The target is acetoacetate decarboxylase from Solirubrobacter. Its binding site is built mostly of β-strands and presents a broad nonpolar surface, an exposed strand edge and flanking arginines.

Target sequence: MPHPPAPWQLNGELVIVPAFTAGRQVGGVMLADYTSGTLVYRELIVFSHATTKGMVVSHIYVDDPQSMSGGHEIWGLPKELATFTYERSSFTARQGDTTLLQAKVRRRPGFLPIVIPTPITSSAGQTIGRARIKAAPALVELQIPATSPFAYLGLAGRHVALAGDDLRLHMPPPS

The starting minibinder, of 79 residues: LNGELEFYEKDNGDAVLELVVDDDGDEYIYSLVIEKDDDPDKVIVRVKKEKNGKLLDEKIKKFPDNDKDINDHLFDMAF

This is the structural model for those sequences.
């Protein structure tokens, strides 16, 4: 599958859900809706832990085959295809008949400009992305069925999160 | 009003989530730190708020390493 070369510039919205994993590490979930830039697609990112060289992406799902191909070839990210649906305040990610995750997000308009360096480590080495968003505190309830591939991380439950508008994410090639 | 959010692991293995906010010249630091306890079956969770280098609030709780409801406990610690 052809894909755009790095760097990618991805704009839209982001929900960041930091969480404590069952392995007692800081991980979490990011829900992204890229509405303009290099590609237009939605993304569910699951972080299992941090290292001194960046966050480890254990599971990552997109609804765009070009994004999947670029993720594999440029950044060594284990992207899989999924479908995403929205109902009122609910977000649902599915892969075939499997529900990966359902999130209920209570948010308000963002007011705090924040910068989020996103050091990610993978088989391709380290990549330091840079996200800028206009954020506000949000409340997120995660439902993660036992059949979900990342259910073992223990991320279900209620979380304090950040929800951001005016997302601008820059993803350079790996160093 | 500007912020920076970071996730990282310290050299000693502590996991850190940190939000630094600059509000009209005042610096606020909100942090959650997951520390190893001497008892390997337990972890220490430290939630802090600082202003201009001065500690304003700190909550410390110890949990079993296998506590299934840890995120609900952290949610309650934040409020």
């Amino acid at each position: 599958m052809p894909h755009p070369p790095a760097p990618w510039q991805l704009n839209g919205e982001l929900v960041i859900v930091p969480a404590f994993t069952a392995g007692r590490q800081v991980g979490g979930v990011m829900l992204a809706d890229y509405t303009s830039g290099t590609l237009v697609y939605r993304e569910l990112i699951v972080f299992s832990h941090a290292t001194t060289k960046g966050m480890v992406v254990s599971h990552i799902y997109v609804d765009d085959p070009q994004s999947m191909s670029g993720g594999h070839e440029i950044w060594g990210l284990p992207k899989e295809l999924a479908t995403f649906t929205y109902e009122r305040s609910s977000f649902t990610a599915r892969q075939g008949d499997t529900t990966l995750l359902q999130a209920k997000v209570r948010r308000r308009p963002g007011f705090l400009p924040i910068v989020i360096p996103t050091p990610i480590t993978s088989s391709a080495g380290q990549t330091i992305g840079r996200a800028r968003i206009k954020a506000a505190p949000a409340l997120v309830e995660l439902q993660i069925p036992a059949t979900s591939p990342f259910a073992y991380l223990g991320l279900a439950g209620r979380h304090v999160a950040l929800a951001g508008d005016d997302l601008r994410l820059h993803m350079p090639p790996p160093s | 009003l500007n912020g920076e959010l970071e996730f990282y692991e310290k050299d000693n293995g502590d996991a850190v989530l940190e939000l630094v906010v600059d509000d009209d010249g005042d610096e606020y630091i909100y942090s959650l730190v997951i520390e190893k306890d001497d008892d390997p079956d337990k972890v220490i969770v430290r939630v802090k708020k600082e202003k201009n280098g001065k500690l304003l609030d700190e909550k410390i709780k110890k949990f079993p390493d296998n506590d299934k409801d840890i995120n609900d406990h952290l949610f309650d610690m934040a409020f």

The binder's first strand pairs with the target's strand edge through backbone hydrogen bonds from Gly3 and Leu5. Its helix lies against target Phe20 and the segment from Arg158 to Val160. Each mutant is compared with the parent sequence, meaning the best design at that point. All structures and outcomes here are computed, and none comes from an experiment.

Glu4→Tyr has no predicted effect on binding to the target. In the binder's first strand, either side chain rests against target Pro117. Aromatic rings often stack well on proline, but this one brings no evident advantage, and glutamate stays.

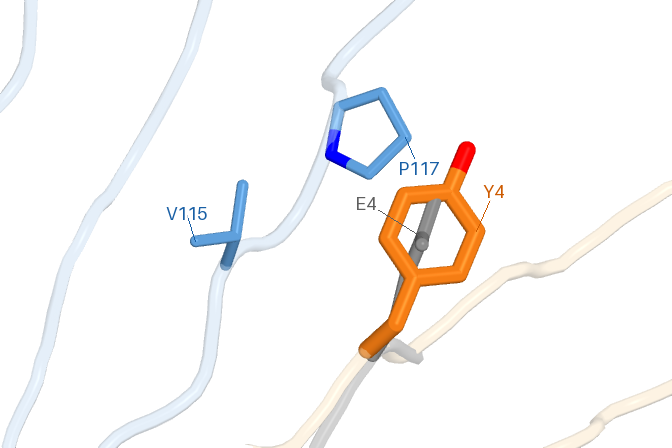
Glu4→Tyr, with the old side chain in gray, the new one in orange, and target Val115 and Pro117 in blue. These views use one predicted model apiece and draw its polar contacts as dashes; the text goes by what most predictions agree on, which may be fewer bonds.

For Asp72→His, predicted affinity is maintained. The aspartate, on the binder's helix, forms a salt bridge with target Arg158 and a hydrogen bond to its backbone, whereas histidine only leans on that arginine. Binder Asp76 also loses its bridge to Arg158, and binder Phe75 its contact with target His159. These charge pairs appear dispensable, perhaps because water competes for them. The change is not adopted.

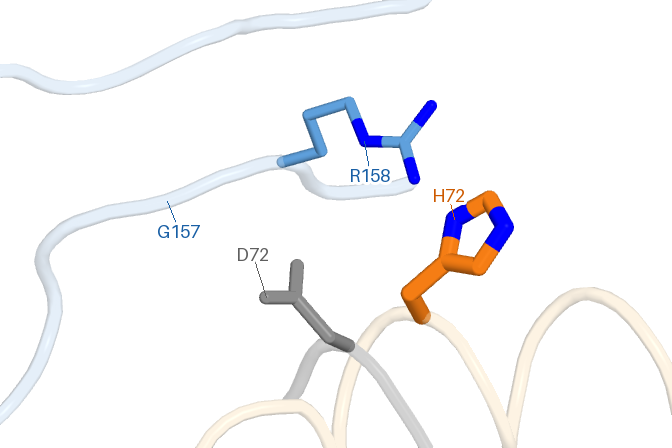
Asp72→His beside target Gly157 and Arg158.

With Lys68→Phe introduced, the binder's computed affinity falls. The lysine occupies a loop before the helix and has no lasting contact with the target, yet the mutant cannot be placed reliably on the site. The contacts do not explain the loss, and lysine is retained.

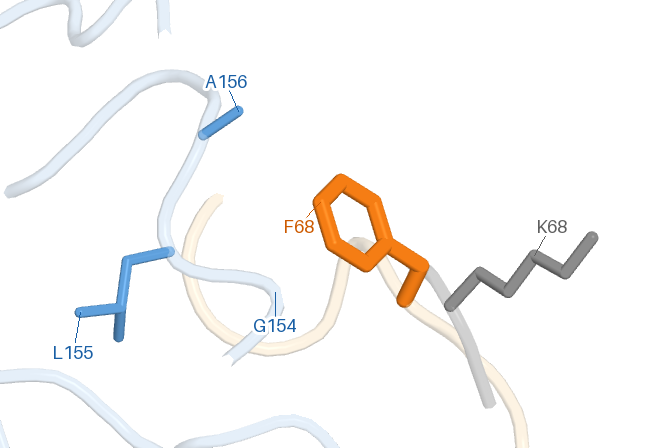
Lys68→Phe with target Gly154, Leu155 and Ala156.

Tyr8→Trp is predicted to be neutral. This first-strand tyrosine only grazes target Ala50, and the larger indole does the same. The added aromatic surface finds nothing further to cover, and the parent sequence stands.

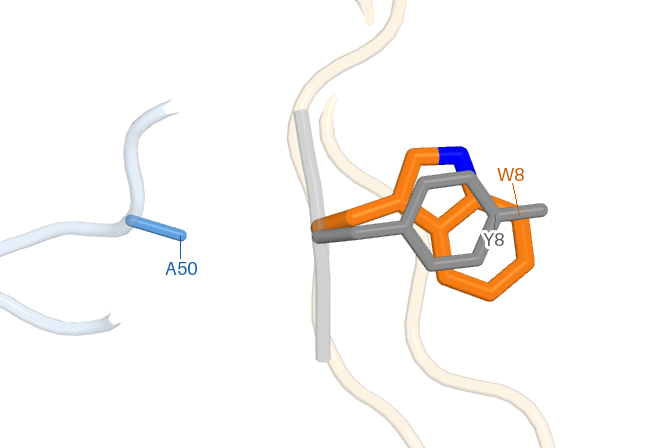
Tyr8→Trp near target Ala50.

For Ile70→Phe, modelled affinity is essentially unchanged. Both side chains reach from the helix to target Phe20. The new ring also meets target Arg24, while binder Asn71 loses contact with target Ala19. The position seems to have room for a larger hydrophobic group without rewarding it, and isoleucine remains.

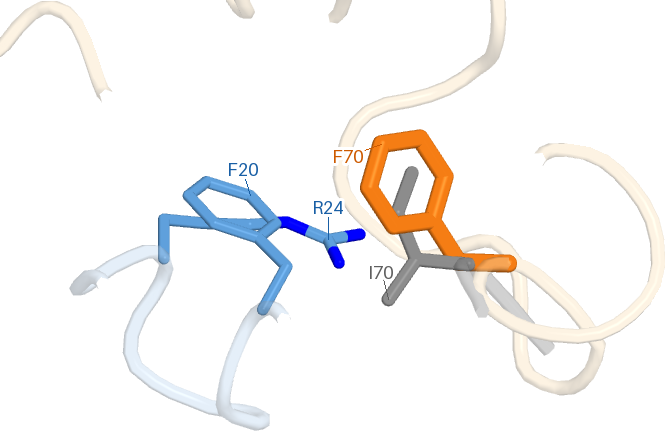
Ile70→Phe with target Phe20 and Arg24.

With Gly3→His in place, predicted affinity drops. The glycine backbone is hydrogen-bonded to the backbone of target Pro113 and Val115, but the mutant has no dependable bound arrangement. A bulky side chain may crowd the paired strands, or the backbone may need glycine's conformational freedom. Glycine is kept.

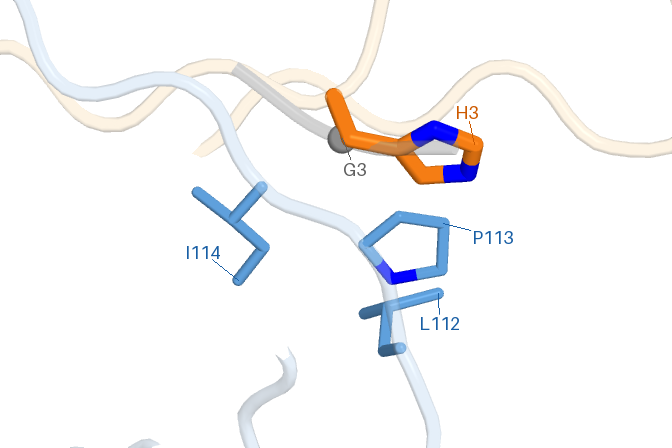
Gly3→His alongside target Leu112, Pro113 and Ile114.

Leu74→Gln is strongly unfavorable for predicted binding. Leucine sits on the helix against target Phe20, and with glutamine the binder's position becomes uncertain. A likely reason is the cost of taking an amide out of water and setting it against a nonpolar surface that cannot satisfy its hydrogen bonds. The change is discarded.

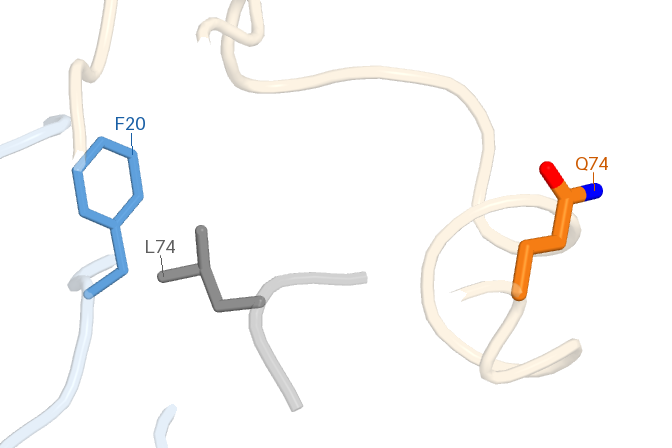
Leu74→Gln, overlaid on the parent's pose, with target Phe20.

For Asn2→Glu, expected affinity is maintained. Asparagine, at the start of the first strand, brushes target Leu112 and Pro113, and glutamate makes similarly faint contact with target Pro113, Val115 and Arg132. No salt bridge forms despite the nearby arginine, and asparagine stays.

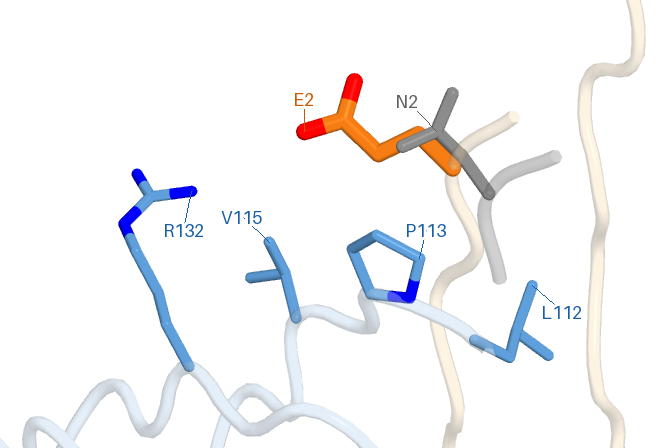
Asn2→Glu with target Leu112, Pro113, Val115 and Arg132.

With Leu74→Trp introduced, computed affinity holds steady. The helix side chain exchanges its contact with target Phe20 for one with target Val160. Taken with the glutamine mutant, this suggests that nonpolar character matters more here than exact shape or partner. The parent sequence keeps leucine.

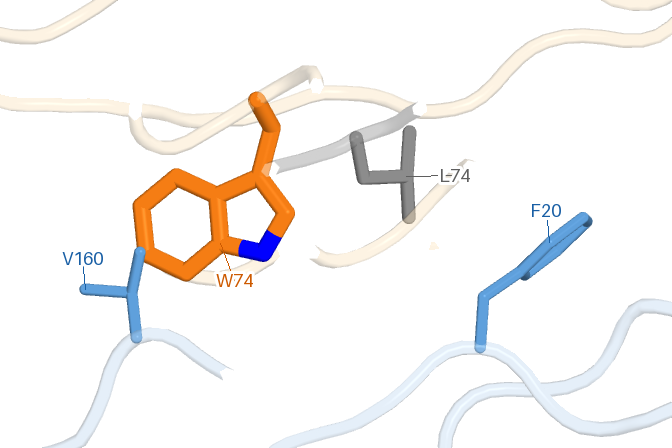
Leu74→Trp with target Phe20 and Val160.

Glu6→Met makes no appreciable difference to predicted binding. The first-strand glutamate skims target Pro117, and methionine finds no consistent partner. Neither side chain seems to contribute much to the interface, and the change is set aside.

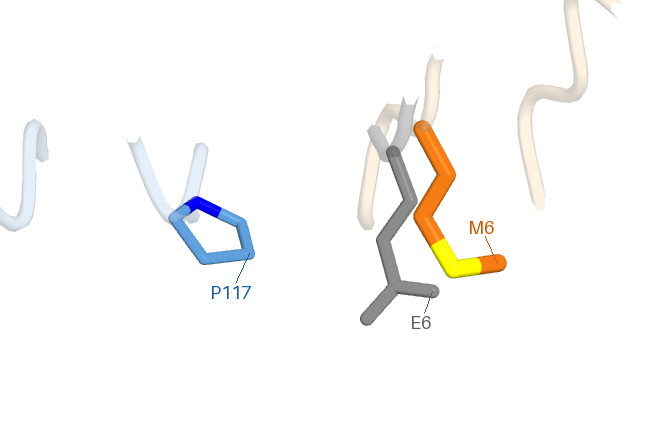
Glu6→Met near target Pro117.

For Glu9→Gln, predicted affinity improves. Farther along the same strand, glutamate makes only glancing contact with target Ala50, Thr51 and Thr52, whereas glutamine settles against Ala50 and Thr51. Binder Phe7 also gains contact with target Ile16, although binder Asp65 loses a backbone hydrogen bond to target Arg24. The two side chains are nearly the same size, so the benefit plausibly comes from removing a charge that is costly to hold against uncharged residues. Gln9 enters the parent sequence.

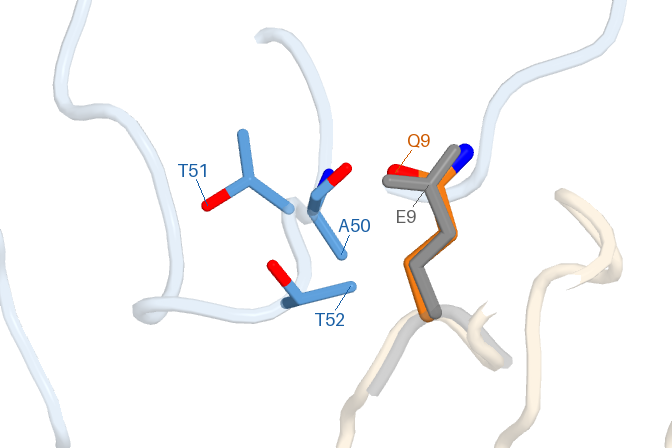
Glu9→Gln with target Ala50, Thr51 and Thr52.

With Phe75→Val introduced, modelled affinity rises. From the helix, valine touches the same target residues as phenylalanine: Leu139, Arg158, His159 and Val160. The differences lie elsewhere. Binder Ala15 now meets target Phe20, and the backbones of binder Asp65 and Asp67 form hydrogen bonds to target Arg24. Meanwhile binder Phe7 leaves target Ile16 and Pro18, and binder Gln9 leaves target Ala50. The smaller side chain may let the whole binder sit more comfortably, though no single contact accounts for the gain. Val75 is carried forward with Gln9.

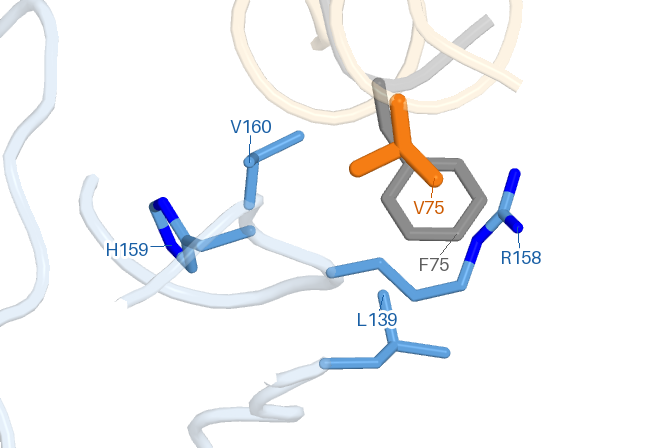
Phe75→Val with target Leu139, Arg158, His159 and Val160.

Leu56→Lys has no computed effect on binding. The position lies in the binder's fifth strand, where neither residue engages the target. A salt bridge appears between binder Asp65 and target Arg24 without a net benefit, and leucine is retained.

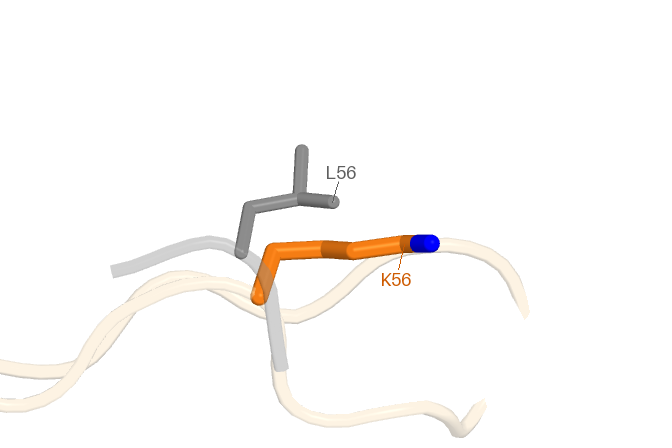
Leu56→Lys, with no target residue near enough to be drawn.

For Asn71→Met, predicted affinity is much worse. This helix asparagine fits against target Ala19 and His159 and forms a hydrogen bond to the backbone of target Phe20. The mutant yields no well-defined complex. Methionine cannot replace the amide's hydrogen bond, which probably helps fix the helix in position, and its greater length may also fit poorly. Asparagine stays.

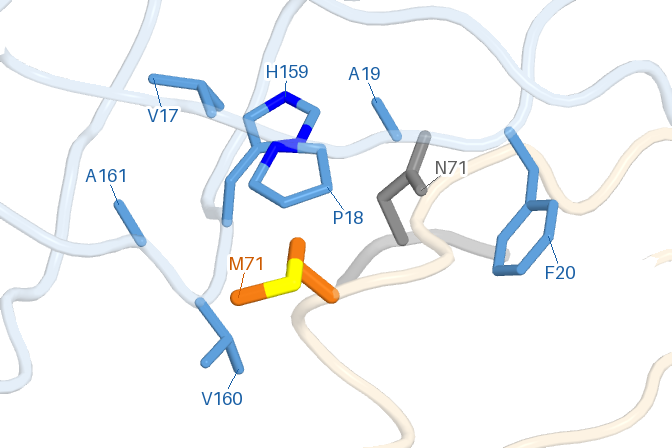
Asn71→Met, overlaid on the parent's pose, among target residues including Ala19, Phe20 and His159.

With Phe7→Tyr in place, expected affinity holds level. The first-strand ring still lies on target Val26 and Met55 but no longer touches target Met30. Binder Asp65 gains a salt bridge with target Arg24, while it and binder Asp67 lose their backbone hydrogen bonds to that residue. A new hydrogen bond joins the backbones of binder Asp72 and target Arg158. These exchanges appear to balance, and phenylalanine is kept.

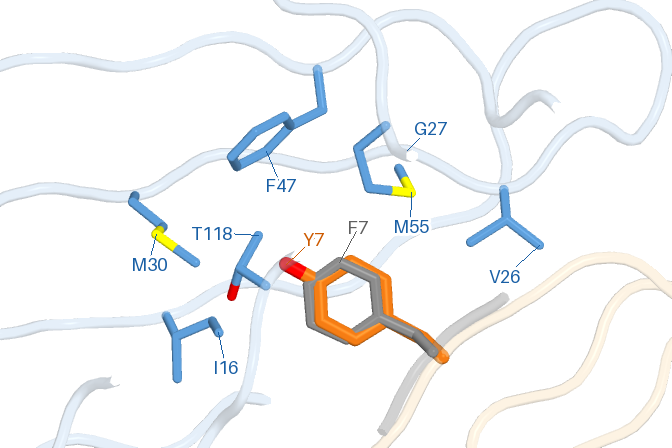
Phe7→Tyr among target residues including Val26, Met30 and Met55.

Leu1→Met is strongly favorable for predicted binding. In the current parent sequence, the N-terminal leucine touches only target Leu112, whereas methionine covers both Phe111 and Leu112. Binder Phe7 also gains contact with target Ile16, Pro18 and Phe47. Against this, binder Leu17 leaves target Pro18, and binder Asp65 and Asp67 lose their backbone hydrogen bonds to target Arg24. Methionine is long and flexible, and its sulfur associates well with aromatic rings, so it may secure the end of the first strand and help Phe7 seat more fully. The change is adopted.

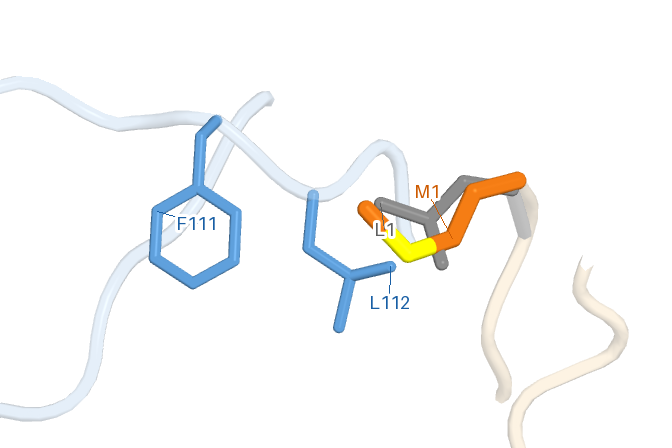
Leu1→Met with target Phe111 and Leu112.

The best design of the series is Leu1→Met/Glu9→Gln/Phe75→Val. It is predicted to bind far better than the starting design, and its interface is modelled with confidence.

Its sequence: MNGELEFYQKDNGDAVLELVVDDDGDEYIYSLVIEKDDDPDKVIVRVKKEKNGKLLDEKIKKFPDNDKDINDHLVDMAF

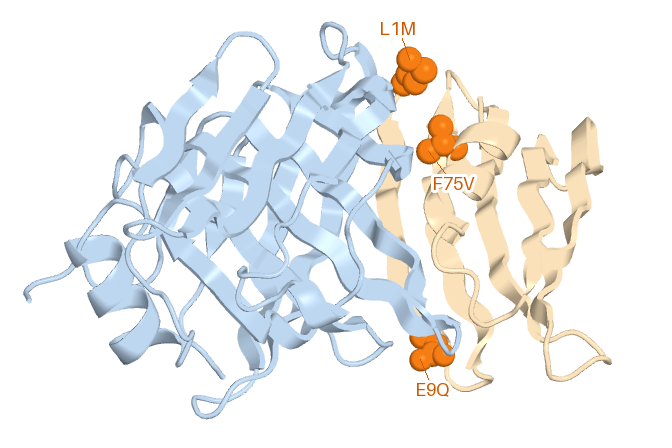
The whole final complex, with the target in pale blue, the binder in pale orange and the side chains that differ from the start as orange spheres.

For this target, the predictions favor a binder that pairs a strand with the backbone of target Pro113 and Val115 and covers the nonpolar surface alongside. Along that stretch of the binder they favor methionine at position 1 against target Phe111 and Leu112, glycine at 3, and neutral glutamine over glutamate at 9. Either phenylalanine or tyrosine serves at 7, against target Val26 and Met55.

On the binder's helix, they favor asparagine at 71 for its hydrogen bond to the backbone of target Phe20, hydrophobic side chains at 70 and 74, and compact valine over phenylalanine at 75. Salt bridges to target Arg24 and Arg158 are present but can come and go with little predicted effect. The changes to avoid in the binder are a bulky histidine at 3, a polar glutamine at 74, methionine in place of the amide at 71 and, for reasons the contacts leave open, phenylalanine at 68.